# Side-chain swaps in a nanobody against tubulin-specific chaperone A

The target was tubulin-specific chaperone A from Microbotryomycetes, a helical protein whose family helps fold β-tubulin.

Target sequence: MDAHQRQLSIKTGVVSRLRKELEAYRVEAETTRGEVTKMEEAQADEYEIRQRKRVLAETERMIPDSEQRLAKAVDDLEDAMEAAEDTHAESDEYKKAAEAVKTAPRPE

Starting nanobody: EVQLVESGGGLVQPGRSLTLSCAASGFTVSDYAMGWYRQAPGKQRELVAAIMRVLTLYADSVKGRFTISRDNAKNSIYLQMNSLRPEDTALYYCAAGSKIARVDYWGQGTQVTVSS

In silico complex, binder last:
């Protein structure tokens, strides 16, 4: 595996991990929002509602940071693809990188 | 002022071809990642084809049927669409950005309808 193949593989892996991380935060935030709503509807203890809302806010703060890190990782992968396009366009590493770039979530 | 102006859309029968054009002004197309996106009613906008300096990328659903190209003298990009299918029906947008995944400018779109 030469340097281009290694960079494509490494940077594709970074994108994959950050996509999973972002999805996990989004799922956690949605789940926690549902719990808060349920607690409010059931008139649960106000202290417990406030603590659950604090967890939600912490999770929600992680989402913009995760989005920025993912966007940067996709930029870096695209640079690696450009550097490798003349010699590696048919490789498995390049095809996996291309798929990651094509399907990357767009920031708002 | 940056402008992207699409043209070439229309109503065509399945199996036929269309060529979409996108004329750019306010920047040089060879300096940007350029692309075509499409949006069918009720669906999210999706990448169809992109062109970087020399690299081209295609959505799996259009590989072998669509070809993106660039004409630097006319400051334009094109999308040749062959073997059109009803599922290709969408509003097609020209896009420009610093990276394929980072669109900075959108055109207004041109409608492609593939129907019997």
């Amino acid at each position: 595996m030469d340097a281009h193949q290694r960079q494509l593989s490494i940077k594709t892996g970074v994108v994959s991990r950050l996509r999973k991380e972002l999805e996990a935060y989004r799922v956690e935030a949605e789940t926690t929002r549902g719990e808060v709503t349920k607690m409010e509807e059931a008139q649960a203890d106000e202290y417990e509602i406030r603590q659950r809302k604090r967890v939600l806010a912490e999770t929600e703060r992680m989402i913009p940071d995760s989005e920025q890190r993912l966007a940067k990782a996709v930029d870096d992968l695209e640079d690696a693809m450009e550097a490798a396009e003349d010699t590696h366009a048919e490789s498995d590493e390049y095809k996996k990188a291309a798929e990651a770039v094509k399907t990357a979530p767009r920031p708002e | 002022e940056v402008q992207l102006v699409e043209s070439g859309g229309g109503l065509v029968q399945p199996g036929r071809s269309l060529t979409l054009s996108c004329a750019a002004s306010g920047f040089t197309v060879s300096d940007y990642a350029m692309g075509w996106y499409r949006q069918a009613p009720g669906k999210q906008r999706e990448l169809v084809a992109a062109i970087m300096r020399v690299l081209t990328l295609y959505a799996d659903s259009v590989k072998g049927r669509f070809t993106i190209s660039r004409d630097n003298a006319k400051n334009s990009i094109y999308l040749q669409m062959n073997s059109l299918r009803p599922e290709d029906t969408a509003l097609y947008y020209c896009a420009a950005g610093s990276k394929i995944a980072r669109v900075d400018y959108w055109g207004q779109g041109t409608q492609v309808t593939v129907s019997s």

The site was largely helical. It combined an acidic stretch of the target (Asp75, Glu78, Asp79, Glu82 and Glu85) with nonpolar Met81, Ala98 and Val101 and basic Lys102 and Arg106. Numbering runs sequentially along each chain and follows no antibody scheme.

All structures were predicted, and every binding outcome was inferred from them without measurement. Each step made one swap in the template, meaning the best design so far.

## 1. K99H

The CDR3 swap K99H gave a predicted loss. The binder's Lys99 had lain against target Asp75 and Glu78 and formed a salt bridge with Asp79. The variant could not be placed reliably, but a shorter, mostly neutral histidine would probably forfeit that bridge.

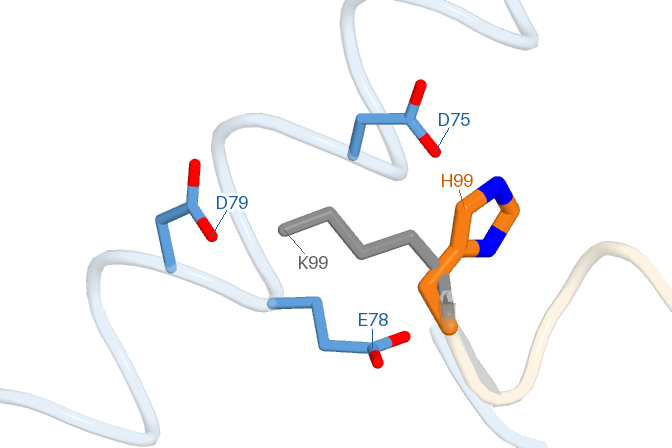
K99H on the template's pose, with the old side chain gray, the new one orange, and target Asp75, Glu78 and Asp79 blue. These views use one predicted model apiece and draw its polar contacts as dashes; a bond that most other predictions lack is treated as absent in the text.

## 2. I100R

With I100R, also in CDR3, the nanobody was predicted to bind worse. Its Ile100 had touched target Glu78 and Val101, with a backbone hydrogen bond to Glu78. No dependable pose emerged, though arginine may have suited nonpolar Val101 poorly.

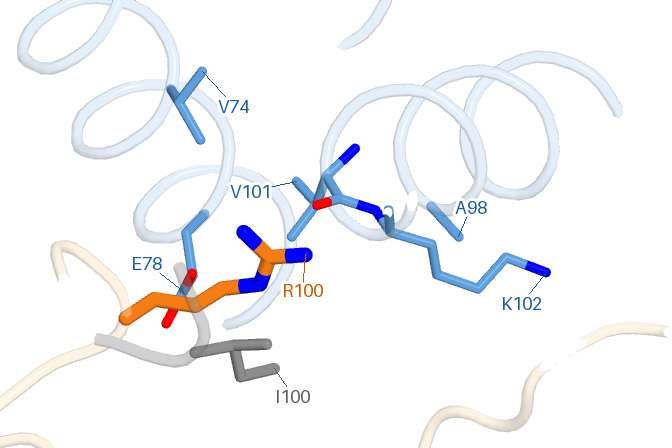
I100R overlaid on the template's pose, near target Val74, Glu78 and Val101.

## 3. L57R

In CDR2, L57R brought a predicted loss. The binder's Leu57 had rested against target Lys102. Arginine would put one positive charge beside another, a plausible penalty, although its placement was uncertain.

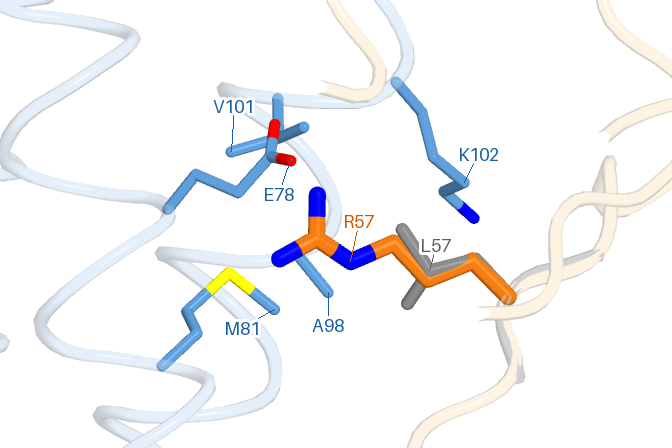
L57R on the template's pose, with target Ala98, Val101 and Lys102.

## 4. I100K

I100K was predicted to bind worse, and its docking was unresolved. Like arginine, lysine replaced a branched hydrocarbon with a long, charged chain. Both results suggested that nonpolar contact with target Val101 mattered more here than a possible pairing with Glu78.

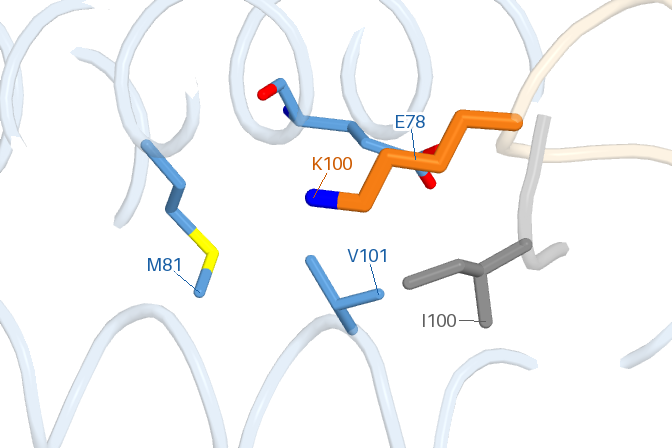
I100K superimposed on the template's pose, beside target Glu78, Met81 and Val101.

## 5. M52S

M52S in CDR2 produced a predicted gain and became the template. Methionine had leaned on target Glu78, whereas serine only grazed Glu82. The binder's Val54 and Leu55 both gained contact with Glu82, while Leu55 lost its contact with target Tyr94 and its backbone hydrogen bond to Glu85. Exchanging methionine for a neutral, polar residue may have let the loop settle toward Glu82.

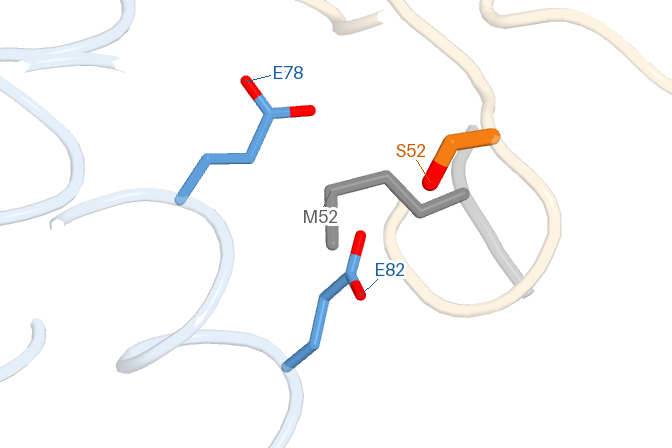
M52S with target Glu78 and Glu82.

## 6. K99G

On the new template, K99G caused a large predicted loss. Glycine has no side chain to replace lysine's contacts with target Asp75, Glu78 and Asp79, and it may also have loosened CDR3. No trustworthy pose was found.

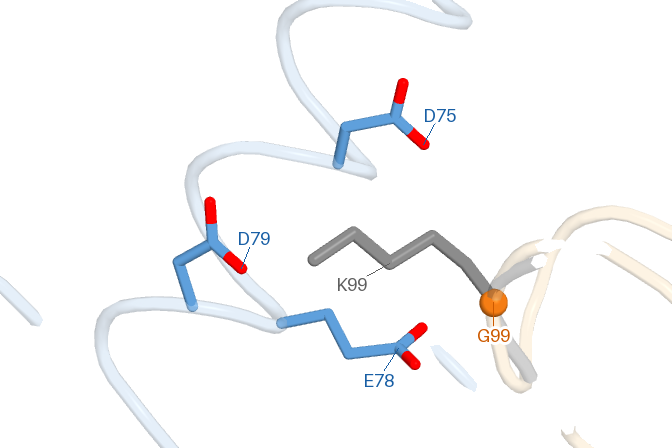
K99G on the template's pose, facing target Asp75, Glu78 and Asp79.

## 7. K99D

Reversing the charge with K99D was predicted to make binding far worse. The complex was uncertain, but target Asp79, lysine's former salt-bridge partner, would probably repel aspartate, as would its acidic neighbours.

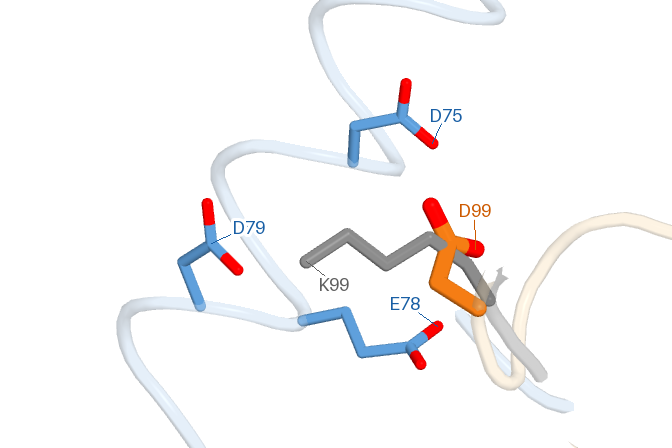
K99D overlaid on the template's pose, with target Asp75, Glu78 and Asp79.

## 8. L55D

A large predicted loss followed L55D in CDR2. The binder's Leu55 had nestled against target Met81, Glu82 and Glu85. Aspartate offered less nonpolar surface and a negative charge near two glutamates, which may explain why no convincing pose formed.

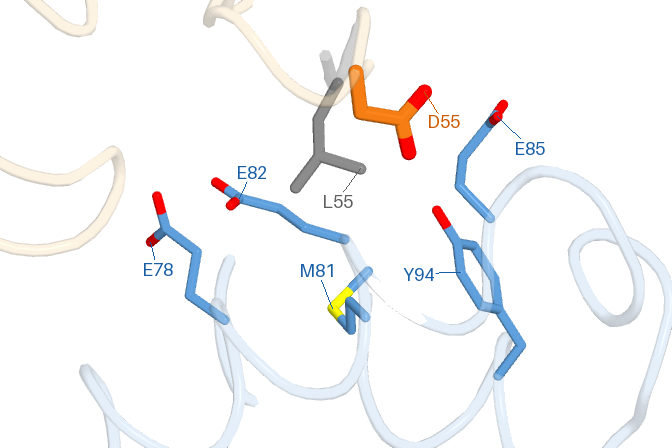
L55D on the template's pose, among target Met81, Glu82 and Glu85.

## 9. L57R

L57R, now in a binder carrying Ser52, was predicted to bind far worse. Leucine had still touched target Lys102, and the arginine variant again lacked a reliable pose. Charge repulsion remained a reasonable explanation in both backgrounds.

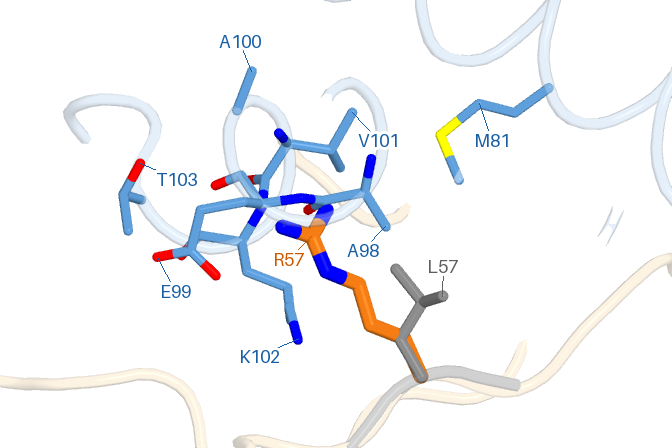
L57R superimposed on the template's pose, near target Ala98, Glu99 and Lys102.

## 10. V103Y

The CDR3 swap V103Y led to a large predicted loss. The binder's Val103 had only brushed target Arg106 and Pro107, and the variant's position was unclear, so the contacts did not explain the result.

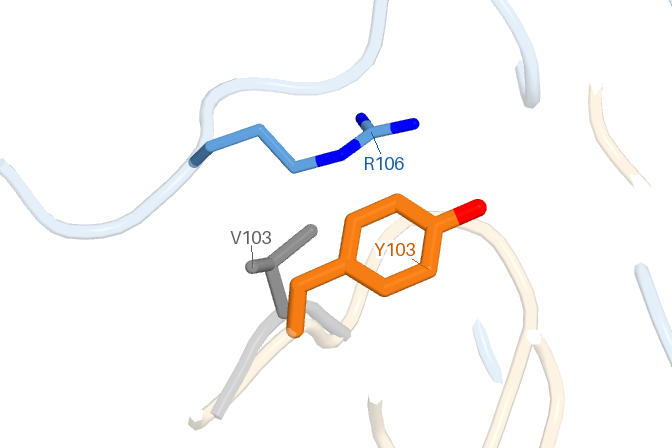
V103Y on the template's pose, beside target Arg106.

## 11. V54I

Adding one carbon in CDR2, V54I was predicted to bind worse. Valine and isoleucine both sat against target Glu82, leaving no evident cause in the contacts.

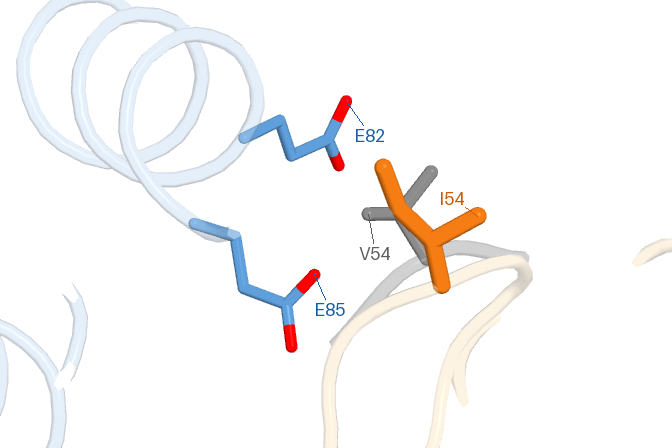
V54I with target Glu82 and Glu85.

## 12. S52D

S52D resulted in a large predicted loss. The binder's Ser52 had been just within reach of target Glu82, with Glu78 nearby. Those carboxylates probably disfavored aspartate, though there was no firm pose to confirm it.

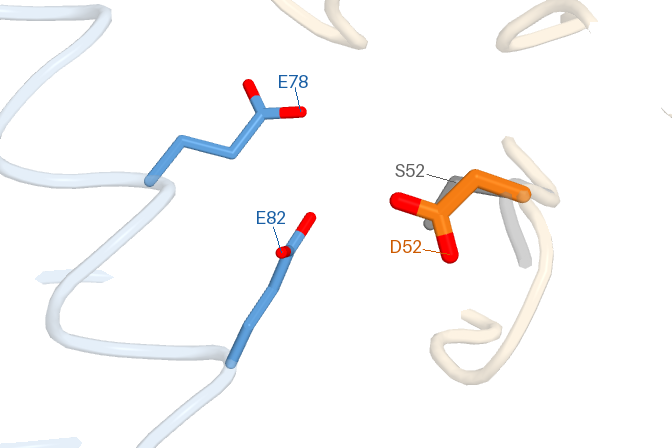
S52D overlaid on the template's pose, near target Glu78 and Glu82.

## 13. K99R

The K99R variant was predicted to bind far worse and could not be docked with confidence. Arginine kept the positive charge, so charge alone seemed insufficient. Its broad guanidinium group may have fitted among target Asp75, Glu78 and Asp79 less well than lysine's compact tip.

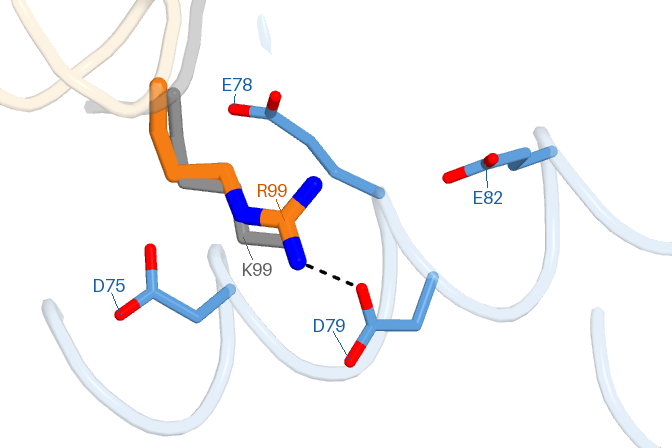
K99R with target Asp75, Glu78, Asp79 and Glu82.

## 14. A59Y

At the end of CDR2, A59Y gave a large predicted loss. The binder's Ala59 had made only glancing contact with target Lys102. An aromatic ring may have crowded this spot, but the variant's geometry was too uncertain to tell.

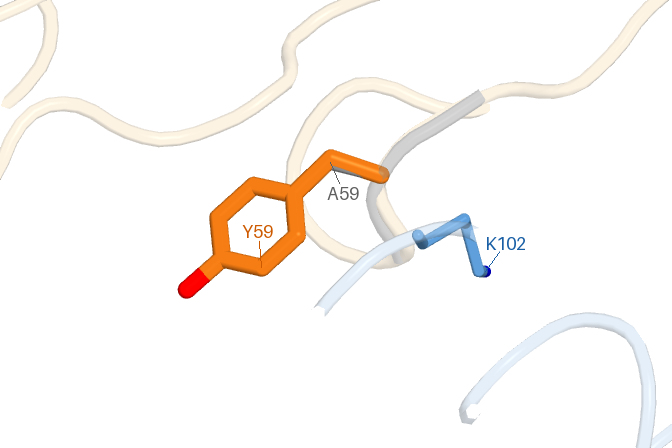
A59Y on the template's pose, next to target Lys102.

## 15. L55K

With L55K, predicted binding was far worse. No reliable arrangement replaced leucine's contacts with target Met81, Glu82 and Glu85. Since both charges had now fared badly here, leucine's nonpolar character was probably what counted.

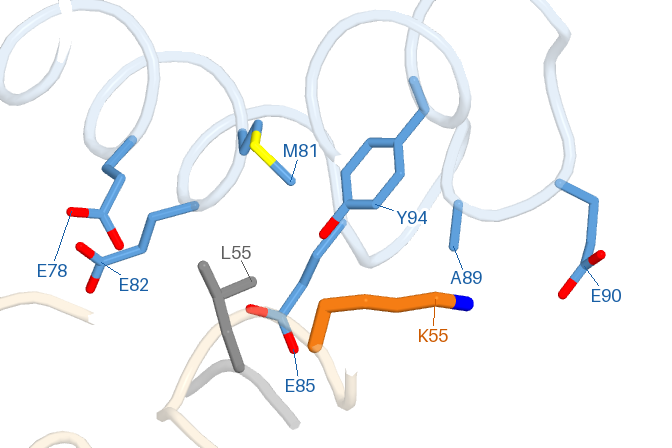
L55K with target Met81, Glu82, Glu85 and Tyr94.

## 16. S52Y

S52Y delivered a large predicted gain and became the template. Where serine had scarcely reached target Glu82, tyrosine lay against it and formed a hydrogen bond. The binder's neighbouring Arg53 gained close contact with Glu82 and Glu85, plus a salt bridge to Glu85. In exchange, binder Val54 and Leu55 lost contact with Glu82, and Leu55 also left target Met81.

Small size was therefore unlikely to be the main requirement at position 52. An uncharged side chain bearing a hydroxyl seemed a better description, with tyrosine adding reach and contact surface.

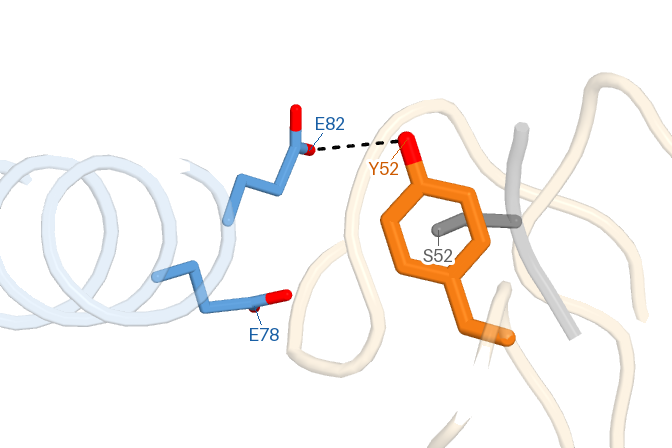
S52Y with target Glu78 and Glu82.

## 17. K99H

Repeated on the Tyr52 template, K99H caused a large predicted loss. Lysine's contacts with target Asp75, Glu78 and Asp79 disappeared as the nanobody took a different pose. Its His99 instead touched target Glu28, Thr31 and Glu35 and hydrogen-bonded to both glutamates. The move suggested that lysine had helped hold CDR3 at the original site.

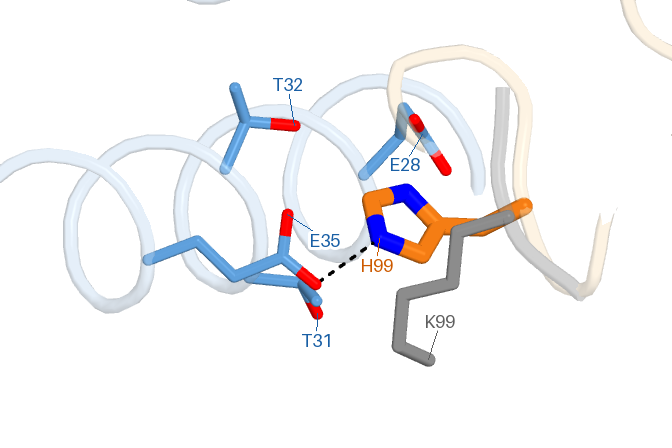
K99H with the old binder laid onto the new pose, near target Glu28, Thr31 and Glu35.

## The best design and what the target favors

The best design came from step 16. It differed from the start only by M52Y, reached by way of serine, and was predicted to bind far better. Confidence in its modelled interface was moderate.

Final nanobody: EVQLVESGGGLVQPGRSLTLSCAASGFTVSDYAMGWYRQAPGKQRELVAAIYRVLTLYADSVKGRFTISRDNAKNSIYLQMNSLRPEDTALYYCAAGSKIARVDYWGQGTQVTVSS

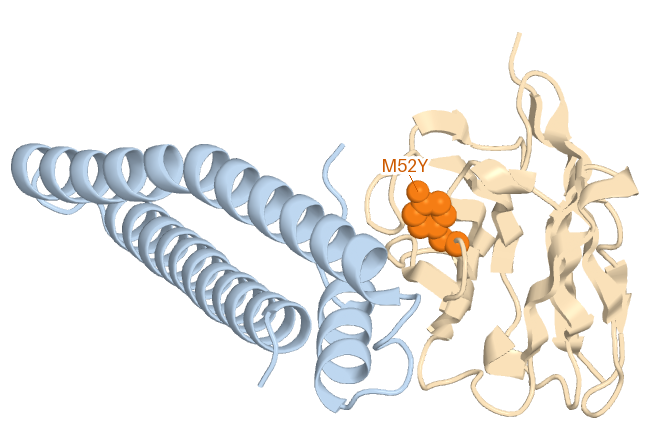
The final complex, with the target pale blue, the binder pale orange and the M52Y side chain as orange spheres.

The predictions favored a binder that met the acidic helix with positive charges and hydrogen bonds at specific positions. In CDR2, Tyr52 bonded to target Glu82, and Arg53 paired with Glu82 and Glu85. In CDR3, Lys99 paired with target Asp79, and binder Arg102 with Asp75, while the backbones of binder Ile100 and Ala101 bonded to Glu78. Lysine outperformed every alternative tried at position 99, including arginine. Positions 53 and 102 were never varied, so their roles rested on modelled contacts alone, as did those of binder Tyr37 at target Arg106 and binder Tyr58 and Asp60 at target Lys102.

Alongside these polar contacts, the predictions favored nonpolar side chains at binder positions 55, 57 and 100, which together covered target Ala98, Val101 and Lys102. They disfavored every charge tried at those three positions, aspartate at 52 or 99, tyrosine at 59 or 103, and isoleucine at 54. Although the site was acidic, no swap that added a positive charge improved predicted binding.